# A nanobody interface on a Desulfovibrio acyl carrier protein

The most distinctive residue of this site is a serine in an Asp-Ser motif, the position at which acyl carrier proteins typically carry their phosphopantetheine arm. The target is an acyl carrier protein from Desulfovibrio, and the binder is a 121-residue nanobody. Structures and outcomes alike are computed, so every statement about binding rests on prediction rather than measurement.

Target sequence: MSVDIKALQQALKDAGIAPANGGEWLADVPLLRQGLDSIDFPAFIALLEDRFKVSISDAEMMRLRTLNDFAAFLDGKAG

Starting nanobody: QVQLVESGGGLVQPGGSLRLSCAASGIPIGILGAGWYRQAPGKQRELVARSISESRTDYADSVKGRFTISRDNDKSTVYLQMNSLKPEDTAVYYCNILFMDLATKDQGASWGQGTQVTVSS

Computed backbone of the complex, before any changes:
Amino acid sequence: MSVDIKALQQALKDAGIAPANGGEWLADVPLLRQGLDSIDFPAFIALLEDRFKVSISDAEMMRLRTLNDFAAFLDGKAG
Amino acid sequence: QVQLVESGGGLVQPGGSLRLSCAASGIPIGILGAGWYRQAPGKQRELVARSISESRTDYADSVKGRFTISRDNDKSTVYLQMNSLKPEDTAVYYCNILFMDLATKDQGASWGQGTQVTVSS
């Protein structure tokens, strides 16, 4: 089962986090370059850990830049 | 390049307290996450405390209730408050900071050189 980008966009919306452009989060652009700040990034990590019942290590977190990265990572963590 | 300077270590009696500090410098950063690790002679390095966000902290079982990780984002500094220290806490303590470069928005990580904590009567 693949993780849907729409689900990740919704998780950001549920957390009250909006992209700098006022539209939708682009799937191929690093979140930190779209307006996610240093407070919201770790909050998003924690939200994903809770929602998807996974643990995200520091090394893994540092490789996760785009929503596509997060989706692929979450698909791999299903095991 | 981000440089980390640890301080606050030293010699303390059992039951005493120490506050370790880890200050980042070099470039303007936002702290994404932080951790304290320790390594005693002849042992593997172990996680002591990790903070991803203010609501998401993890502690080694051996330090729960005694140690508290915290941070001051305005000073780019991470702290470890160590209370009720025991001889078993003797180790070199290392900080690790995961950061966002505020100019480039790139992610990075840095480690300190370590600070010695010795708990002995």

Numbering is sequential along each chain and follows no antibody scheme. Each step makes script-chosen replacements in the nanobody and is compared with the reference, the best design up to that point.

## The CDR2 and CDR3 contacts

The first step is R56W+T104I. In CDR2, Arg56 lies against target Ala46 and forms a salt bridge with target Glu49, while Thr104 in CDR3 only grazes target Arg33. The pair is computed to be strongly unfavorable, and no reliable binding pose emerges. Tryptophan cannot reproduce the charge pairing, a plausible cause, although neither replacement is tested alone.

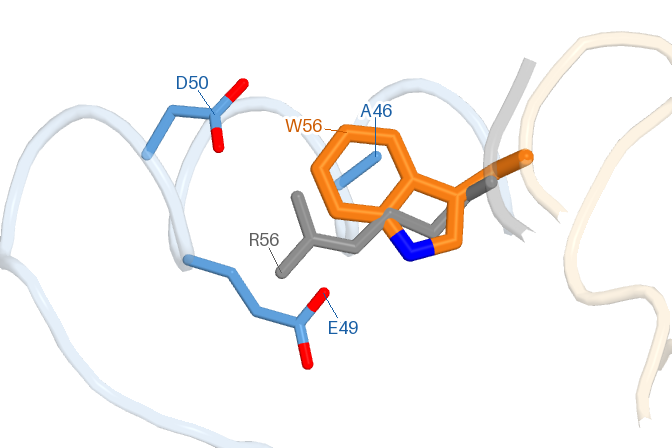
R56W overlaid on the reference pose near target Ala46, Glu49 and Asp50, with the old side chain gray, the new one orange and target residues blue. These views use one predicted model apiece and draw its polar contacts as dashes; only those that persist from model to model count as bonds in the text.

In S53T+K105R+G108Y, the original Ser53 rests on target Pro42, Lys105 lies along target Leu32 and Arg33, and Gly108 brushes target Met62. The combination is expected to help and becomes the reference. Thr53 and Tyr108 keep their predecessors' contacts, whereas Arg105 adds hydrogen bonds to the backbone of target Leu32 and Leu36. Binder Gln107 also gains a bond to the target Met62 backbone. Arginine's guanidinium group suits a loop with exposed carbonyls, which may explain the gain, but the credit belongs to the set.

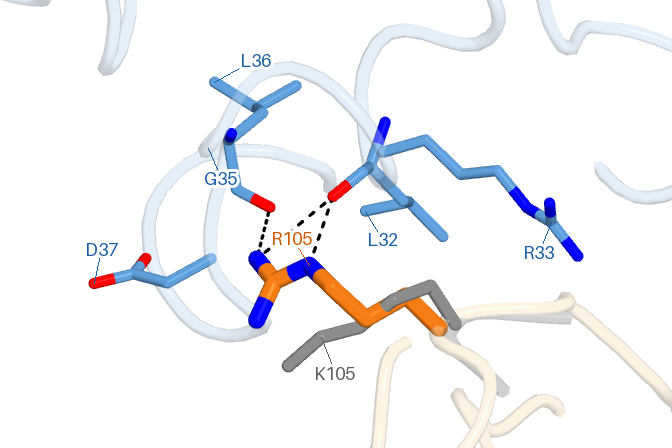
K105R beside target Leu32, Arg33, Gly35, Leu36 and Asp37.

L32I+Y108D alters the binder's own Leu32, which sits in CDR1 against target Ser38 (the motif serine) and Phe41, along with Tyr108 at the edge of target Met62. The result is computed to be highly unfavorable, with no dependable pose. Isoleucine branches closer to the backbone and may fit less well, and aspartate brings negative charge toward an already acidic protein.

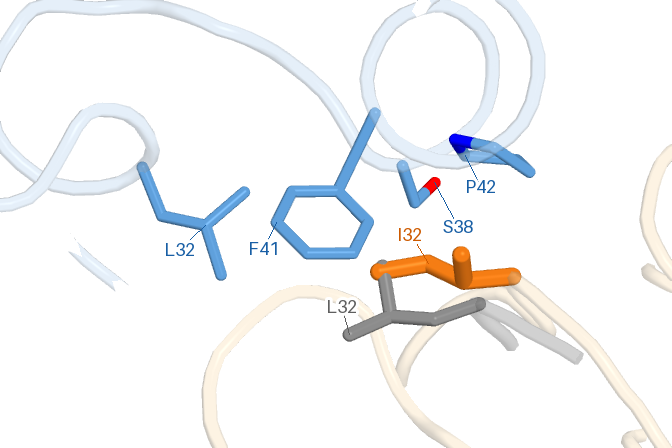
L32I overlaid on the reference pose near target Leu32, Ser38, Phe41 and Pro42.

Next comes I52L+Y108G. In this reference, Ile52 of CDR2 contacts only target Pro42, and Tyr108 still skims target Met62. The step is computed to be favorable, and both replacements are carried forward. Leu52 covers target Pro42, Ile45, Ala46 and Met61, while Gly108 makes no lasting contact. Binder Arg50 gains a salt bridge to target Glu49, and binder Gln107 loses its bond to the target Leu64 backbone. Leucine's shape probably suits this hydrophobic patch, though its effect is not isolated.

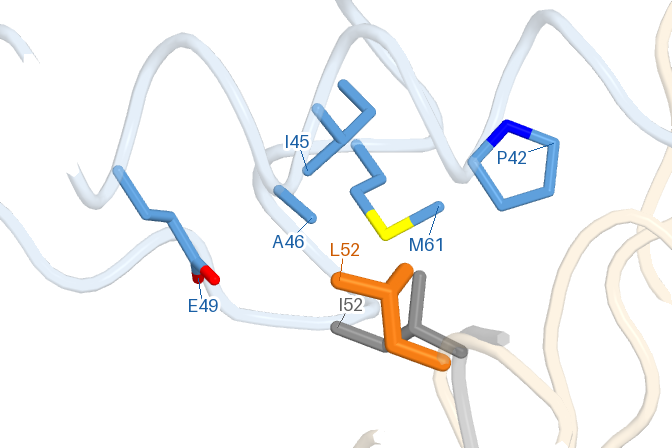
I52L among target Pro42, Ile45, Ala46, Glu49 and Met61.

## CDR1 and the serine loop

G30R+A34S changes two small CDR1 residues, Gly30 at the fringe of target Ser38 and Ala34 at the fringe of target Asp58. It is expected to hurt severely, and the model cannot place the nanobody with confidence. Such light contacts do not explain the loss, which may instead involve the shape of the loop.

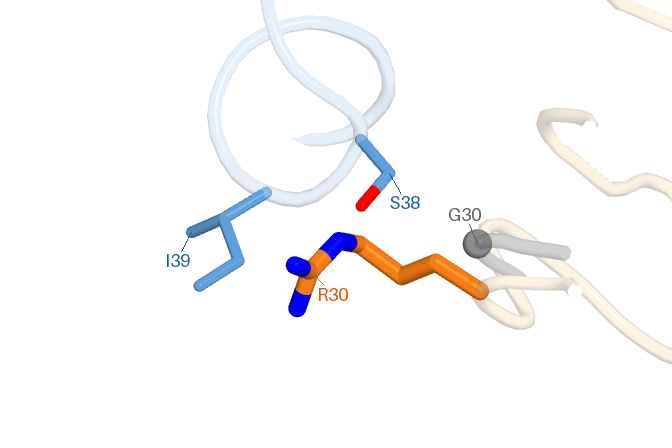
G30R overlaid on the reference pose near target Ser38 and Ile39.

I31N+L32F replaces Ile31, in glancing contact with target Ser38, and the binder's Leu32, seated on target Ser38 and Phe41. This pair is computed to be very unfavorable and yields no trustworthy pose. A rigid ring may crowd the space that leucine fills, or polar asparagine may weaken the loop's own packing.

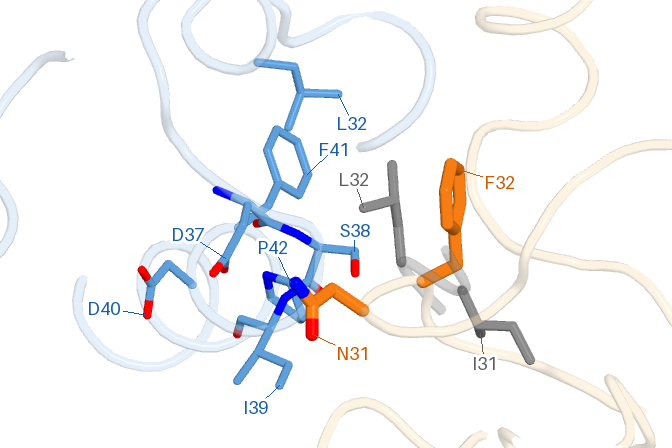
L32F and I31N overlaid on the reference pose near target Leu32, Asp37, Ser38, Ile39, Asp40, Phe41 and Pro42.

## The target backbone and the acidic patch

The step T53H+R105G+Q107W touches both CDR2 and CDR3. Thr53 rests on target Pro42, and Arg105 bonds to the backbone of target Leu32 and Leu36. Gln107 lies against target Leu32 and Phe41 and bonds to the target Met61 backbone. A large unfavorable effect is computed, without a settled pose. Glycine has no side chain to reach the target's loop and tryptophan lacks glutamine's amide, so lost backbone bonding is a reasonable suspect.

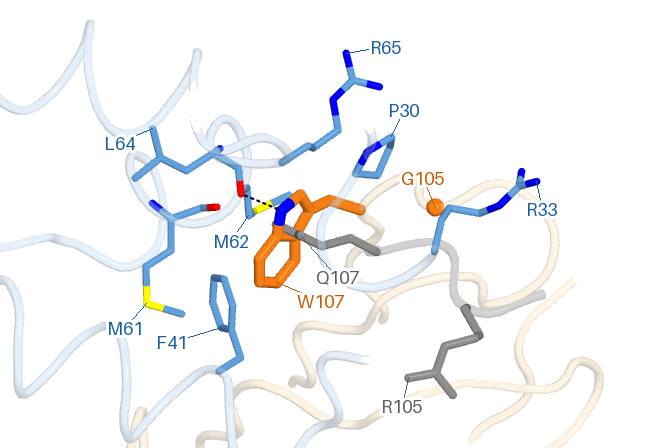
Q107W and R105G with target Pro30, Arg33, Phe41, Met61, Met62, Leu64 and Arg65.

R50K+L52W concerns neighboring CDR2 side chains. Arg50 forms salt bridges with target Glu49 and Asp58, bonds to the target Ile56 backbone and lies against target Ser57, while Leu52 covers the patch from target Pro42 to Met61. The pair is expected to hurt greatly. Lys50 retains only the bridge to target Asp58, Trp52 touches only target Met61, and binder Arg56 loses its bridge to target Asp50. Binder Ala109 also leaves target Met62. Lysine apparently cannot span arginine's partners, and tryptophan may be too bulky to settle into the patch.

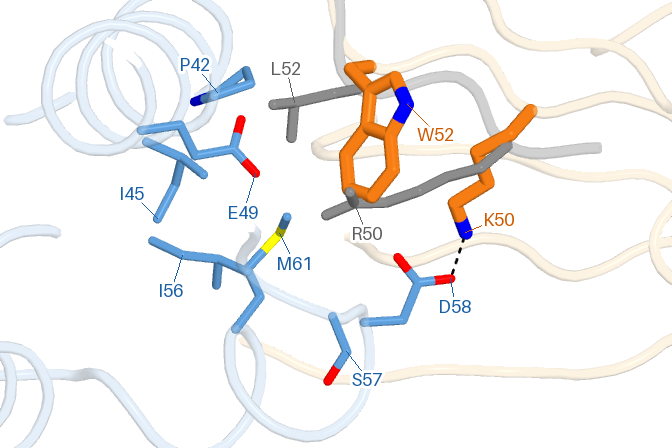
L52W and R50K with target Pro42, Ile45, Glu49, Ile56, Ser57, Asp58 and Met61.

With L32I+Q107L, the residues exchanged are the binder's Leu32, on target Ser38 and Phe41, and Gln107, bonded to the target Met61 backbone. The outcome is computed to be unfavorable. Ile32 keeps leucine's contacts and adds target Pro42. Leu107 meets target Leu32 and Met62, but its side chain cannot form hydrogen bonds, a likely cost. Binder Arg50 also loses target Glu49, Ile56 and Ser57. Since Ile32 permits a pose here, it may not by itself explain the result of L32I+Y108D.

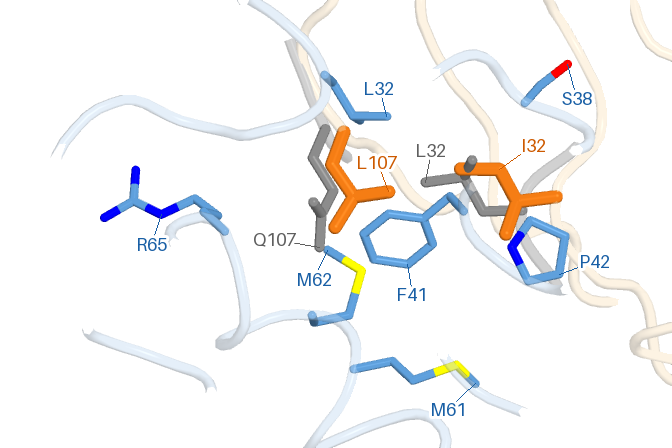
Q107L and L32I with target Leu32, Ser38, Phe41, Pro42, Met61, Met62 and Arg65.

R50L+R105W substitutes hydrophobic side chains for Arg50, paired with target Glu49 and Asp58, and Arg105, bonded to the backbone of target Leu32 and Leu36. It is expected to hurt badly, leaving the pose undetermined. Carboxylates and carbonyls favor hydrogen-bond donors, and both sites probably lose suitable partners at once.

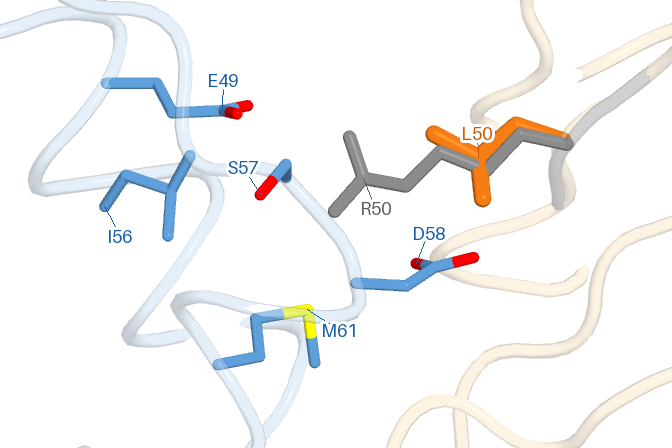
R50L overlaid on the reference pose near target Glu49, Ile56, Ser57, Asp58 and Met61.

In R50K+T53R, lysine replaces the arginine between target Glu49 and Asp58, and arginine replaces the threonine on target Pro42. The computed effect is strongly unfavorable, and no credible pose is found. The nanobody gains positive charge overall, which suggests that placement and geometry matter more than charge alone.

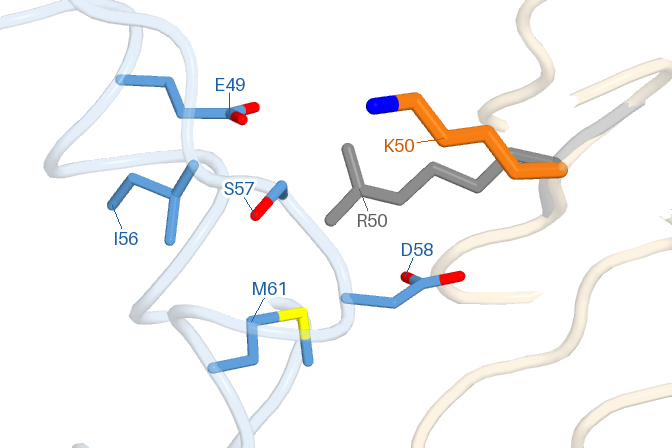
R50K overlaid on the reference pose near target Glu49, Ile56, Ser57, Asp58 and Met61.

L52M+R105G exchanges the leucine on target Pro42, Ile45, Ala46 and Met61 and the arginine that grips the target's backbone at Leu32 and Leu36. Together they are expected to hurt substantially, and the prediction settles on no firm arrangement. Methionine preserves hydrophobic character, so deleting the arginine side chain seems the likelier cause, although neither is isolated.

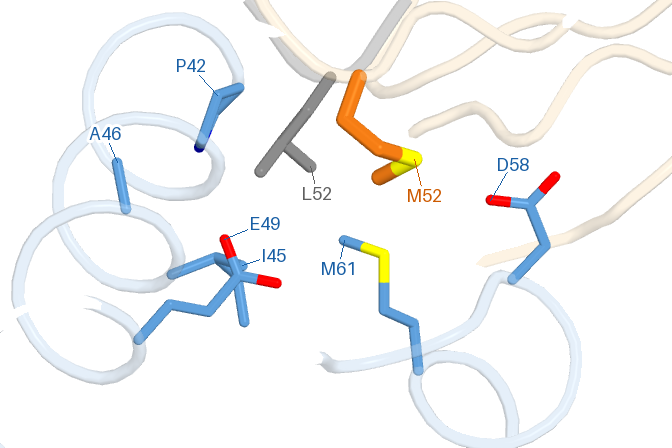
L52M with target Pro42, Ile45, Ala46, Glu49, Asp58 and Met61.

G30T+R50G+N96H combines Gly30, just touching target Ser38, Arg50, bridging target Glu49 and Asp58, and Asn96 of CDR3, just touching target Asp58. The set is computed to be highly unfavorable and gives no reliable pose. Glycine at position 50 leaves the acidic patch without its central partner, which offers the simplest explanation.

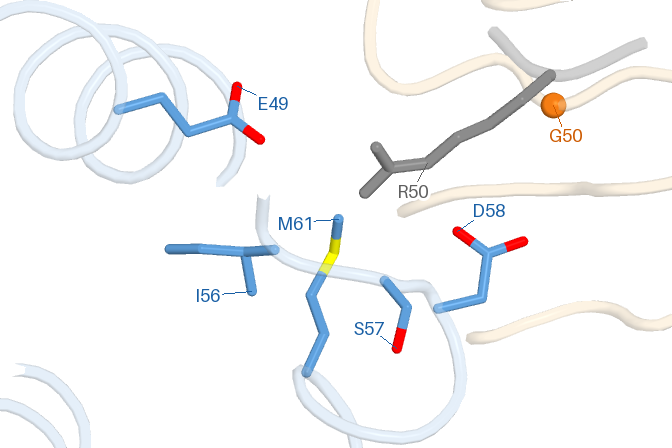
R50G with target Glu49, Ile56, Ser57, Asp58 and Met61.

## The surface around target Met62

In G35N+Q107W, the binder's Gly35 starts out on the margin of target Asp58, and Gln107 contacts target Leu32, Phe41 and the Met61 backbone. The step is expected to hurt considerably. Asn35 bonds to target Asp58, but the binder's framework Tyr37 loses its own bond there, and binder Arg50 loses target Glu49 and Ser57. Trp107 spreads over target Leu32, Phe41, Met62 and Arg65 without the backbone bond, and binder Asp106 gains a bridge to target Arg65. The new contacts seem not to repay the polar ones they displace.

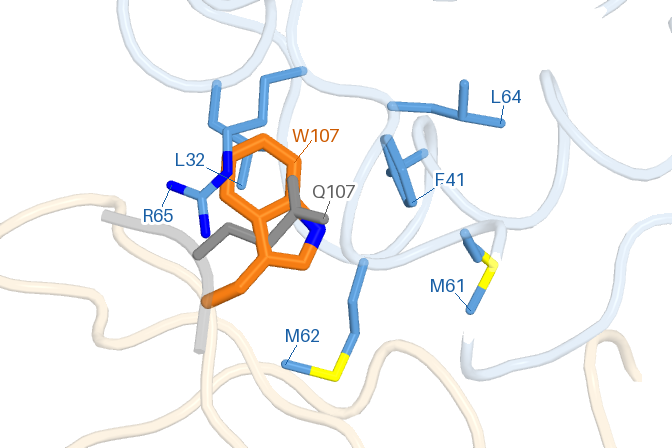
Q107W with target Leu32, Phe41, Met61, Met62, Leu64 and Arg65.

F99Y+G108Y changes two CDR3 residues, neither of which has a persistent contact with the target. It is computed to be favorable and becomes the new reference. Tyr99 remains out of steady contact, Tyr108 grazes target Met62, and binder Gln107 recovers its bond to the target Leu64 backbone. The effect may be indirect, through the loop's conformation. Tyr108 cannot take the credit alone, since a step that removed it was also expected to help.

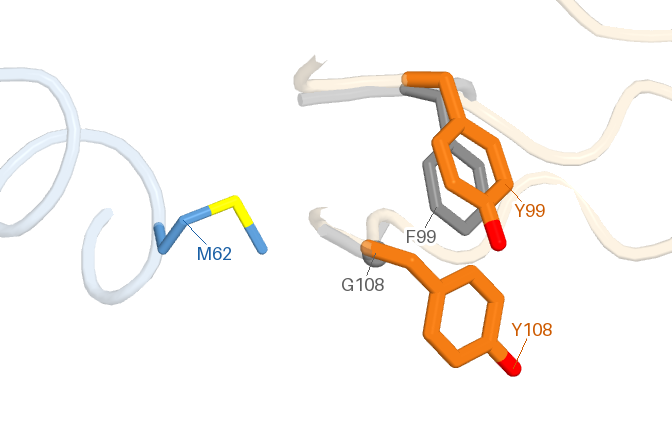
G108Y and F99Y, shown with target Met62.

I31Y+A109I enlarges Ile31, at the edge of target Ser38, and Ala109, which rests on target Met62 from CDR3. This is expected to hurt. Both new residues keep the old contacts, and binder Asn96 gains a bond to target Asp58. However, binder Arg50 loses its bridge to that aspartate, and the binder's own Asp58 comes close to the like-charged target Glu49. The added bulk may shift the nanobody enough to spoil the charge pairing.

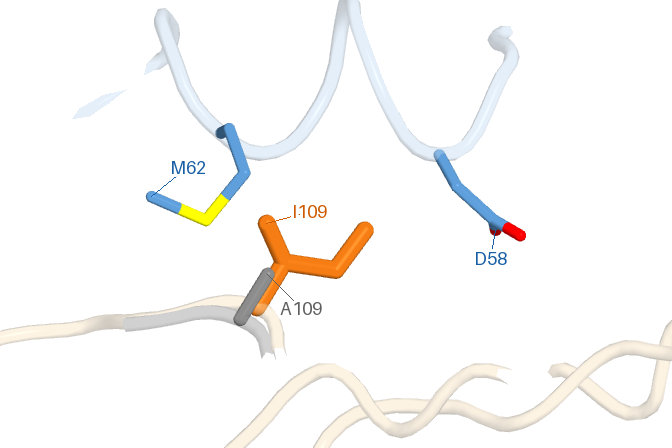
A109I beside target Asp58 and Met62.

## The loop around target Arg33

L32G+T104D+R105N replaces the binder's Leu32, on target Ser38 and Phe41, Thr104, whose backbone bonds to target Arg33, and Arg105, which bonds to the backbone of target Leu32 and Leu36. The trio is computed to be strongly unfavorable, with no secure pose. Glycine removes hydrophobic packing, asparagine is probably too short to reach the carbonyls, and aspartate may be repelled by the nearby target Asp37.

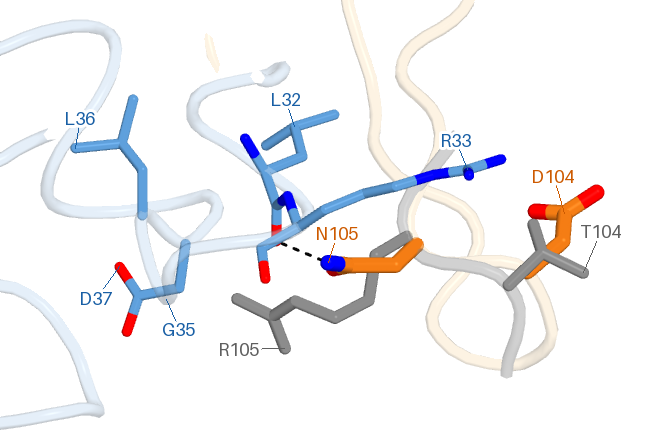
R105N and T104D with target Leu32, Arg33, Gly35, Leu36 and Asp37.

## The assembled interface

The best design overall is the reference established by F99Y+G108Y, which differs from the start by I52L+S53T+F99Y+K105R+G108Y. Its interface is predicted with confidence, and it is computed to be far more favorable than the starting nanobody.

Final nanobody: QVQLVESGGGLVQPGGSLRLSCAASGIPIGILGAGWYRQAPGKQRELVARSLTESRTDYADSVKGRFTISRDNDKSTVYLQMNSLKPEDTAVYYCNILYMDLATRDQYASWGQGTQVTVSS

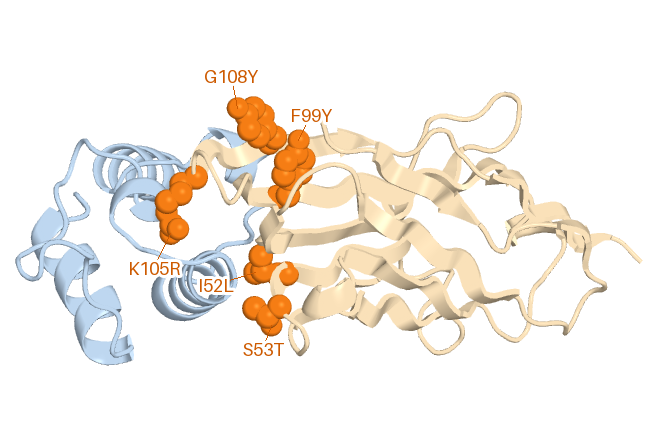
The final complex, with the target pale blue, the nanobody pale orange and the side chains that differ from the start as orange spheres.

## What the predictions favor

Because replacements always come in groups, these preferences are inferred from patterns. On the acidic face, the predictions favor arginine at binder position 50, spanning target Glu49 and Asp58, supported by binder Tyr37 on target Asp58 and binder Arg56 on target Glu49 and Asp50. Hydrophobic surfaces favor medium-sized aliphatic side chains, with binder Leu52 on target Pro42, Ile45, Ala46 and Met61, binder Leu32 on target Ser38 and Phe41, and binder Leu98 on target Met61 and Met62. Compact residues suit binder positions 53 and 109.

The target's exposed backbone favors long side chains that donate hydrogen bonds. Binder Arg105 serves target Leu32 and Leu36, and binder Gln107 serves target Met61, Met62 and Leu64, while binder Asp106 pairs with target Arg33.

The predictions argue against replacing Arg50, even with lysine, against shortening Arg105, and against trading Gln107 for a hydrophobic residue. They also disfavor bulky rings at binder positions 32, 52 and 56, and added bulk that disturbs the existing salt bridges.